Target: a bacterial glyoxalase/fosfomycin resistance/dioxygenase domain-containing protein.

Target sequence: MRVLQQAIRIYTERNQWETAIQFYEVLLGVQCERRVHIAETNVEAAKVGGVLILAADQEILDELRLVNAVYYVDSLDESFSWLKTKGAEILHEPQTVTGGRNLTARHPDGLVVEYFEPAKKKENA

Starting antibody Fv, with heavy chain (HC) and light chain (LC) each numbered sequentially: VH: QVQLQESGPGLVKPSQTLSLTCSFSGFSLLPVLTAVGWIRQPSGKGLEWLAYIRYDGKERYNPSLKSRLTISKDTSKNQVSLKITSVTAADTAVYFCARRYAKAFDYWGQGTLVTVSS VL: DIQMTQSTSSLSASVGDRVTITCRASQRISNNFAWYQQKPGKAVKLLIYYANNLQSGVPSRFSGSGSGTDYTLTISSLQQEDFATYFCQQYKSHPYTFGQGTKLEIK

A model of the two together, with the target as the first chain:
Amino acid sequence: MRVLQQAIRIYTERNQWETAIQFYEVLLGVQCERRVHIAETNVEAAKVGGVLILAADQEILDELRLVNAVYYVDSLDESFSWLKTKGAEILHEPQTVTGGRNLTARHPDGLVVEYFEPAKKKENA
Amino acid sequence: QVQLQESGPGLVKPSQTLSLTCSFSGFSLLPVLTAVGWIRQPSGKGLEWLAYIRYDGKERYNPSLKSRLTISKDTSKNQVSLKITSVTAADTAVYFCARRYAKAFDYWGQGTLVTVSS
Amino acid sequence: DIQMTQSTSSLSASVGDRVTITCRASQRISNNFAWYQQKPGKAVKLLIYYANNLQSGVPSRFSGSGSGTDYTLTISSLQQEDFATYFCQQYKSHPYTFGQGTKLEIK
């Protein structure tokens, strides 16, 4: 099990999403890496360096704010097994989502993290 | 696989309290955006949303019925319960429980008929 | 409360027909809208969420369209198993409300 990348999750109203992207592009000195529409929740997501910027309807944002961070991992199944042995609370088990698989866990210290395993992309790149 | 099943008394006398239980499997009431709710359907009529309870314990009620409704959960048993006080013949319906995910009710039970009759 | 109106209570069609079912909201709901299928003795099935997204496991002959206050469910080629009652729902605001239903009968 390896954590490949980490990102802080930022929650915005839809009309502030592009403004937030531009703010972090300047602050972090990088361009937005990708923009993704998540149909299941009607969420727009943008990755800018170590920040994942999410826009959604307010009711969705209010619920999503529980999740503080995303960890991109090489093996979700190994992460799941390890987290269970270390006293983390599994909020949901591995599931298929846009772009890969995820689970969400509350660490023993209270940090709530989405663990995301990207789908293999090299055949589609 | 996600499954939900309603259980209830079948027959209730007017003025009594109706108690319903939803038992579910294939998911837990822990993930963000997850809730379990109750919808009812009187014979030959449309669907009426009653209540849901969220993963974090927050409750939402249909305002027209709020004074008579109580929803609760037992996360360890994967159960959600609904109580309706002071029932009348108007409460005769098929009662469904359903999972709400991100506002949509994506999985439903088969429903249980409750008849209010003296 | 937002009222959802399905002006047609029943509709007859033949296998192979293209069928449309309409639903109107009493105010704009910004595509916070779903379609459901109900068959007697069976669990209600989600077909379409957020106005035009097909739920996993639902046949591709089903599609949703519309915006604002006017929404449509389309079945491109009606099959025998599509005989059912279809309900629309808004989830823009509480209370969540449903249309009265449209019963689809096969000739």

All structures and effects on binding were computed predictions, not measurements.

## Trial 1: LC N53→I

Mutant: LC N53→I; predicted classification: strongly affinity-reducing. In the starting design, which served as the first baseline, this CDR-L2 asparagine only grazed target A39. With isoleucine, the antibody could not be placed reliably on the target. So faint a contact did not explain so large a loss.

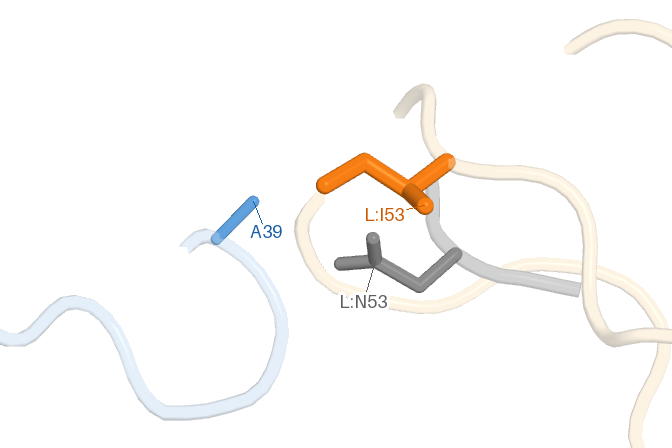
LC N53→I near target A39, with the old side chain in gray, the new one in orange and target residues in blue. Here and below, any dashes link polar atoms that lie close in one sampled model; the discussion ignores those that don't recur across predictions.

## Trial 2: HC L33→D

Introducing HC L33→D was predicted to lower binding sharply. The CDR-H1 leucine had nestled among target T41, I60, E63 and L64, all in helices, while the mutant gave no dependable pose. Aspartate probably suffered both from burial in a largely nonpolar patch and from repulsion by target E63.

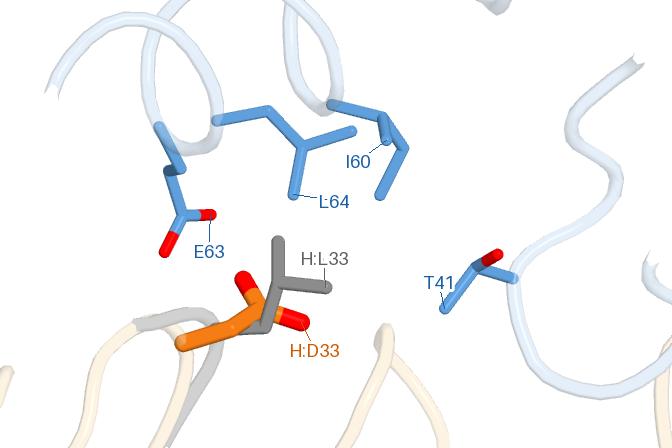
HC L33→D, laid onto the earlier design's pose, with target T41, I60, E63 and L64.

## Trial 3: LC Y50→I

There was reason to expect that LC Y50→I made binding much weaker. The CDR-L2 tyrosine had rested against target N42, and without it the position of the antibody became uncertain. A shorter, branched side chain may have been unable to replace the flat ring or its hydroxyl.

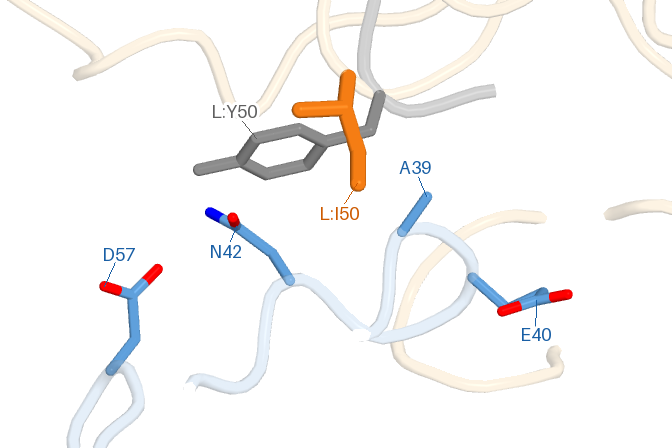
LC Y50→I with target A39, E40, N42 and D57.

## Trial 4: HC P31→F

The mutation HC P31→F was made, and the predicted outcome for binding was essentially no change. Proline in CDR-H1 had touched target strand residues L91 and H92. Phenylalanine kept target H92 and exchanged L91 for Q95, apparently an even trade. The starting design remained the baseline.

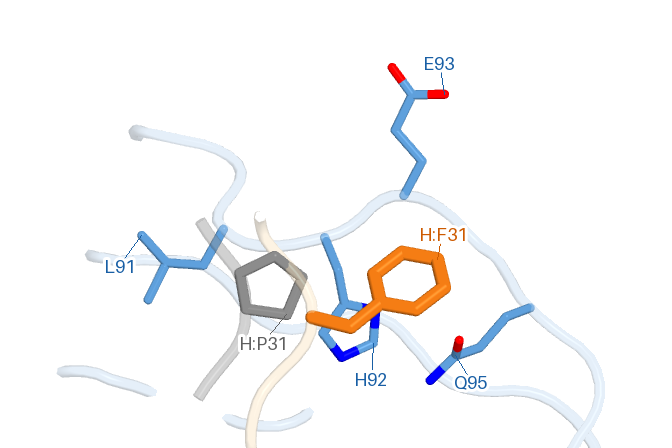
HC P31→F with target L91, H92, E93 and Q95.

## Trial 5: HC P31→Q

Mutant: HC P31→Q; predicted classification: affinity-enhancing. Glutamine stayed against target H92 and gave up L91, so the contacts did not account for the gain. Removing proline seemed insufficient by itself, since phenylalanine had not helped, but a flexible polar side chain may have suited the site. HC Q31 entered the baseline.

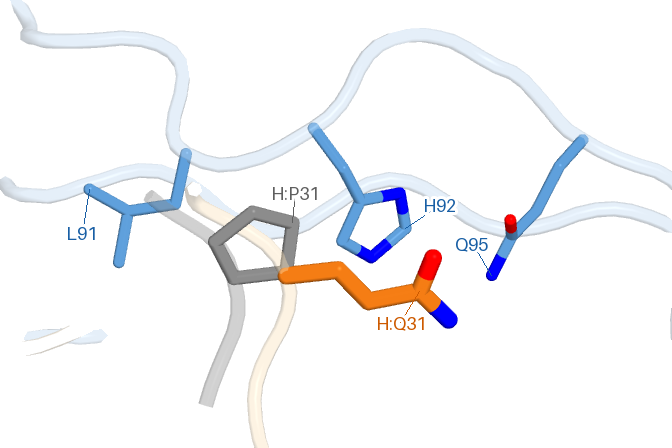
HC P31→Q with target L91, H92 and Q95.

## Trial 6: LC N32→R

Introducing LC N32→R lowered predicted binding. The CDR-L1 asparagine had only brushed target D57. Arginine formed a salt bridge with that residue, and HC K103 gained one with target E59, but the new positive charge also lay close to target R14. That repulsion may have outweighed the added attraction, and the mutation was dropped.

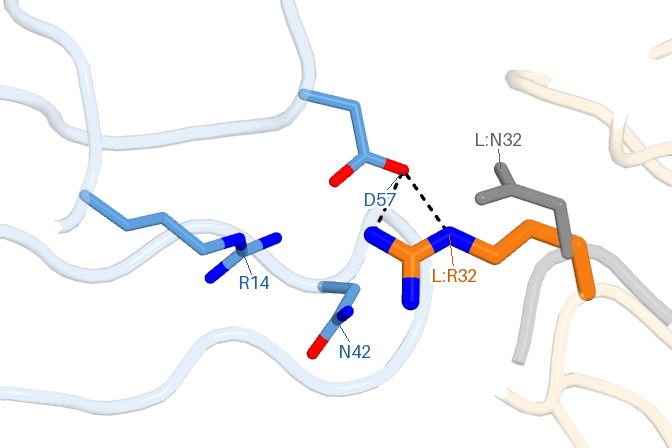
LC N32→R with target R14, N42 and D57.

## Trial 7: HC L33→Q

There was reason to expect much weaker binding from HC L33→Q. Leucine's packing against target T41, I60, E63 and L64 gave way to an unresolved binding mode. Because glutamine is neutral, charge alone was unlikely to explain the earlier aspartate result. Loss of hydrophobic packing fitted both.

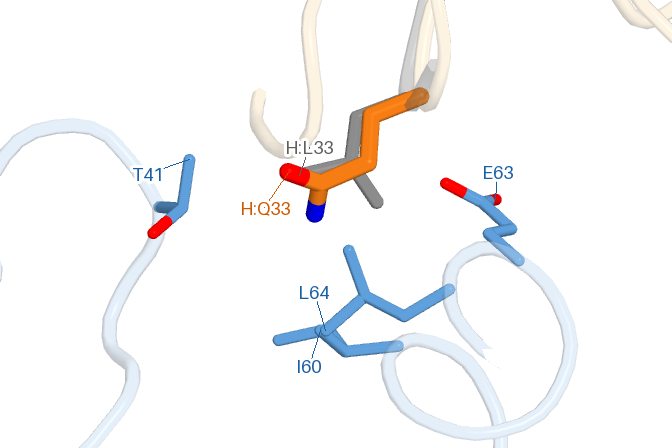
HC L33→Q with target T41, I60, E63 and L64.

## Trial 8: LC Y50→S

The binder received LC Y50→S, and the computed outcome for binding was a steep decline. In this baseline the tyrosine lay against target N42 and also hydrogen-bonded to target D57. The serine mutant yielded no trustworthy complex. Neither a small hydroxyl-bearing residue nor the earlier isoleucine could stand in, suggesting that the ring's reach and shape mattered.

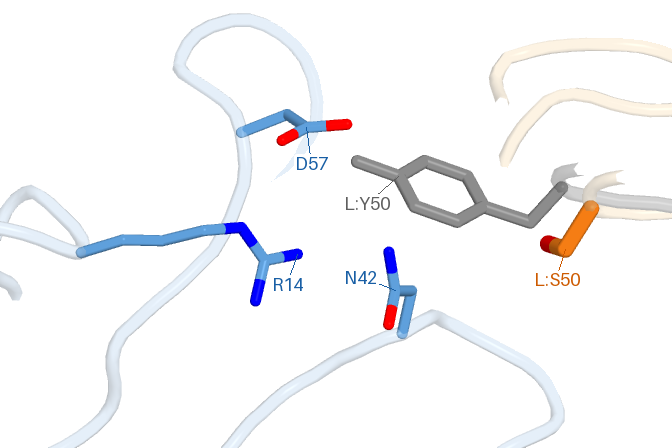
LC Y50→S with target R14, N42 and D57.

## Trial 9: HC Y55→F

Mutant: HC Y55→F; predicted classification: strongly affinity-enhancing. The CDR-H2 tyrosine had hydrogen-bonded to the backbone of target E63 and leaned on L66. Phenylalanine lost that bond and packed against both residues. Elsewhere, HC V32 gained contact with target L66, and LC Y96 lost a hydrogen bond to target E59.

A hydroxyl must shed water to enter an interface, and a hydrogen bond does not always repay that cost. Removing it may also have let the ring settle better against the helix. HC F55 joined the baseline.

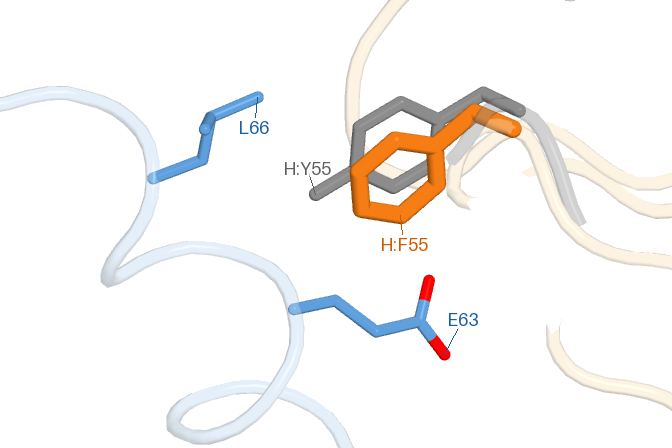
HC Y55→F with target E63 and L66.

## Trial 10: HC A104→K

Introducing HC A104→K was predicted to raise binding. The CDR-H3 alanine had made no consistent contact, whereas lysine hydrogen-bonded to the backbone of target E40. HC Y101 also came to rest on that glutamate. These gains apparently outweighed the approach of the negatively charged HC D106 to the same residue. HC K104 was carried forward alongside HC Q31 and F55.

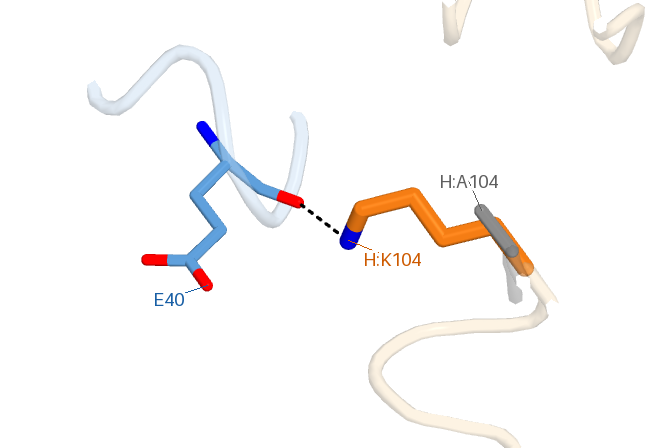
HC A104→K with target E40.

## Trial 11: HC L33→R

HC L33→R was expected to make binding much weaker. Of leucine's partners, target T41, I60, E63 and L64, arginine kept only L64, and it formed no salt bridge with E63. HC S28 lost its hold on target L91 and H92, and HC V32 left target L64. The long, charged side chain probably fitted the patch poorly and disturbed the rest of CDR-H1.

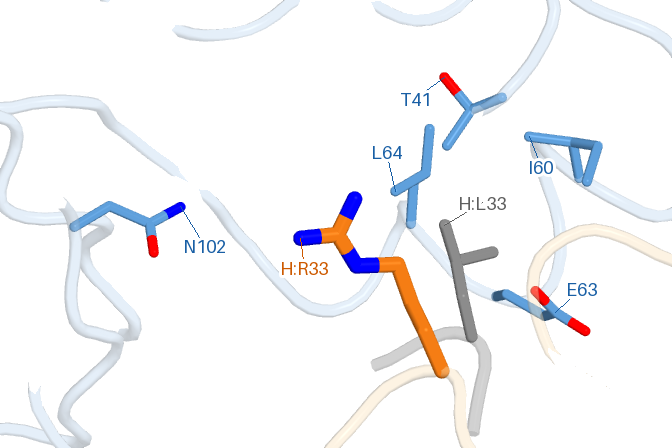
HC L33→R with target T41, I60, E63, L64 and N102.

## Trial 12: HC A102→V

The mutation HC A102→V was made, and the modelled outcome for binding was a decline. Both residues touched target T41, but with valine present, HC L33 and Y101 no longer did, and HC K104 lost its bond to the target E40 backbone. A new hydrogen bond from HC Q31 to target Q95 did not compensate. The added bulk in CDR-H3 seemed to hold its neighbours away from the target, and the baseline kept alanine.

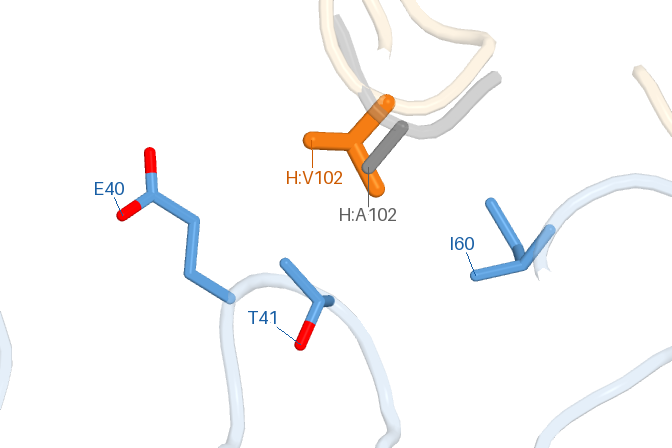
HC A102→V with target E40, T41 and I60.

## Trial 13: HC Y101→F

Mutant: HC Y101→F; predicted classification: affinity-neutral. The CDR-H3 tyrosine had lain across target E40 and T41, and phenylalanine retained only T41. The hydroxyl and the glutamate contact appeared to contribute little overall. Tyrosine stayed in the baseline.

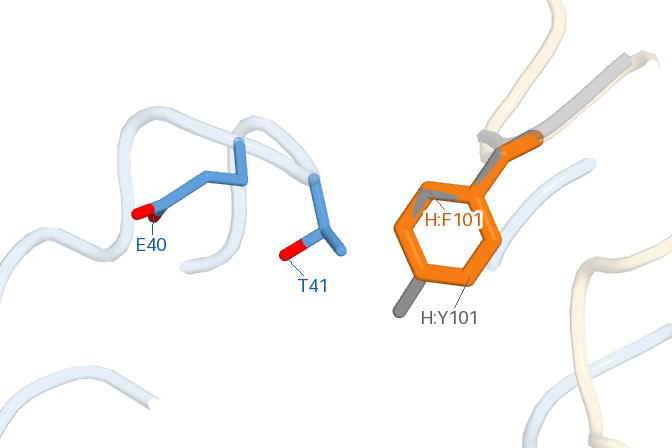
HC Y101→F with target E40 and T41.

## Trial 14: HC V32→W

Introducing HC V32→W greatly lowered predicted binding. The CDR-H1 valine had sat against target L64, L66 and V67. Tryptophan kept these, reached target L91, H92 and T104, and hydrogen-bonded to the E63 backbone. However, HC S28 lost its bond to the target L91 backbone and its contact with H92, while HC L30 came off target L91. The large ring probably won its contacts by displacing the rest of its own loop.

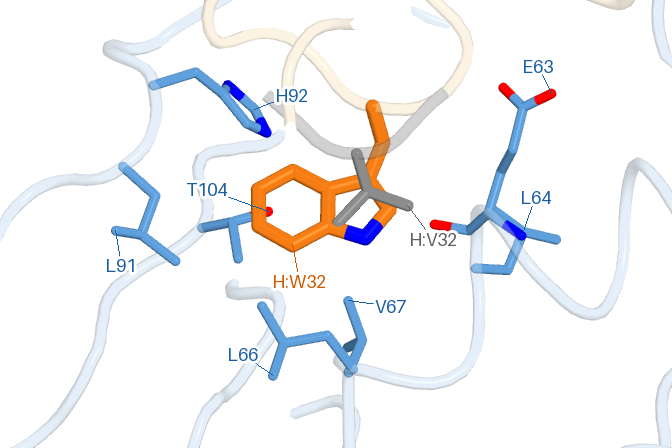
HC V32→W with target E63, L64, L66, V67, L91, H92 and T104.

## Trial 15: HC L33→K

There was reason to expect that HC L33→K made binding far weaker. Lysine preserved leucine's contacts with target T41 and L64 but not those with I60 and E63. Packing was also lost between HC S28 and target H92, HC R54 and target E63, and HC Y101 and target T41. As with the other replacements here, a polar end group seemed a poor match for the site.

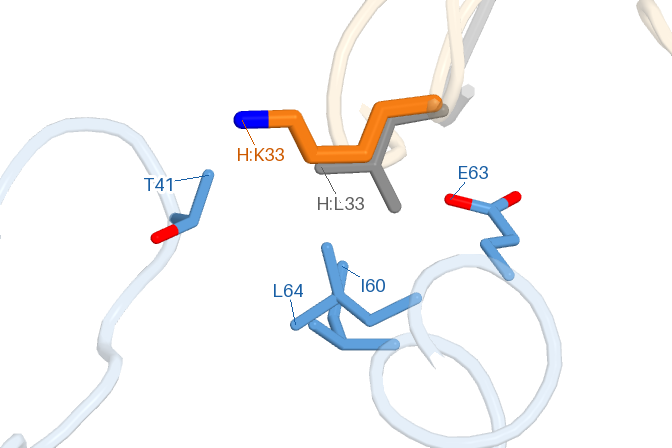
HC L33→K with target T41, I60, E63 and L64.

## Trial 16: HC Q31→P

The mutation HC Q31→P restored the starting residue, and the predicted outcome for binding was a decline. Proline touched target H92 as glutamine had, but HC S28 lost its contacts with target L91 and H92, and HC V32 lost target L64. The effect therefore seemed indirect, with glutamine better supporting the placement of CDR-H1. The baseline kept glutamine.

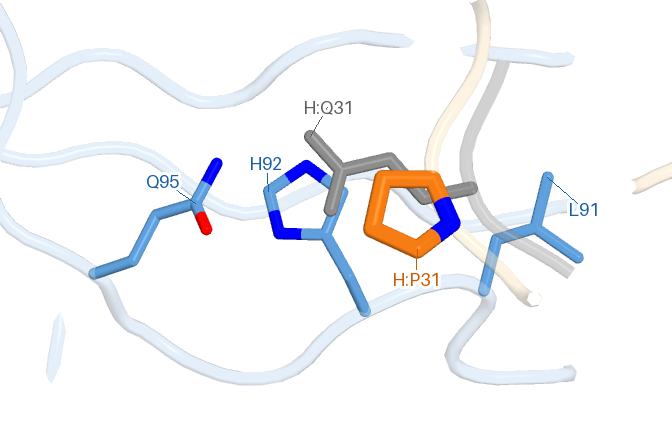
HC Q31→P with target L91, H92 and Q95.

## Overall best design

The best design carried HC P31→Q, Y55→F and A104→K, and its predicted binding ranked far above that of the start, with a confidently modelled interface.

Sequence: VH: QVQLQESGPGLVKPSQTLSLTCSFSGFSLLQVLTAVGWIRQPSGKGLEWLAYIRFDGKERYNPSLKSRLTISKDTSKNQVSLKITSVTAADTAVYFCARRYAKKFDYWGQGTLVTVSS VL: DIQMTQSTSSLSASVGDRVTITCRASQRISNNFAWYQQKPGKAVKLLIYYANNLQSGVPSRFSGSGSGTDYTLTISSLQQEDFATYFCQQYKSHPYTFGQGTKLEIK

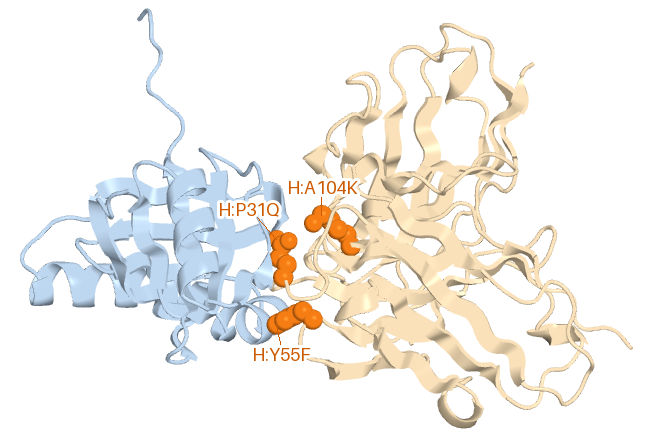
The whole final complex, with the target in pale blue, the binder in pale orange and the side chains that differ from the start as orange spheres.

## What the predictions favored

The predictions favored a close hydrophobic fit around target I60, L64, L66 and V67, supplied by leucine at HC 33, a compact valine at HC 32 and phenylalanine at HC 55. Glutamine was preferred at HC 31, where it joined HC S28 and L30 along the target strand at L91 and H92.

Around target E40, T41 and N42, they favored a small alanine at HC 102, a lysine able to reach the backbone at HC 104, and tyrosine at LC 50. HC 101 accepted either tyrosine or phenylalanine. Basic residues met the target's acidic side chains, with HC R54 bridging to target E63, HC R100 to target E59 and E63, and HC K103 to target D57, although no trial varied these positions.

The changes to avoid were polar or charged residues at HC 33, extra bulk at HC 32 or 102, loss of the ring at LC 50, isoleucine at LC 53, and arginine at LC 32 beside target R14. New contacts did not improve predicted binding when they came at the expense of the surrounding loop's fit.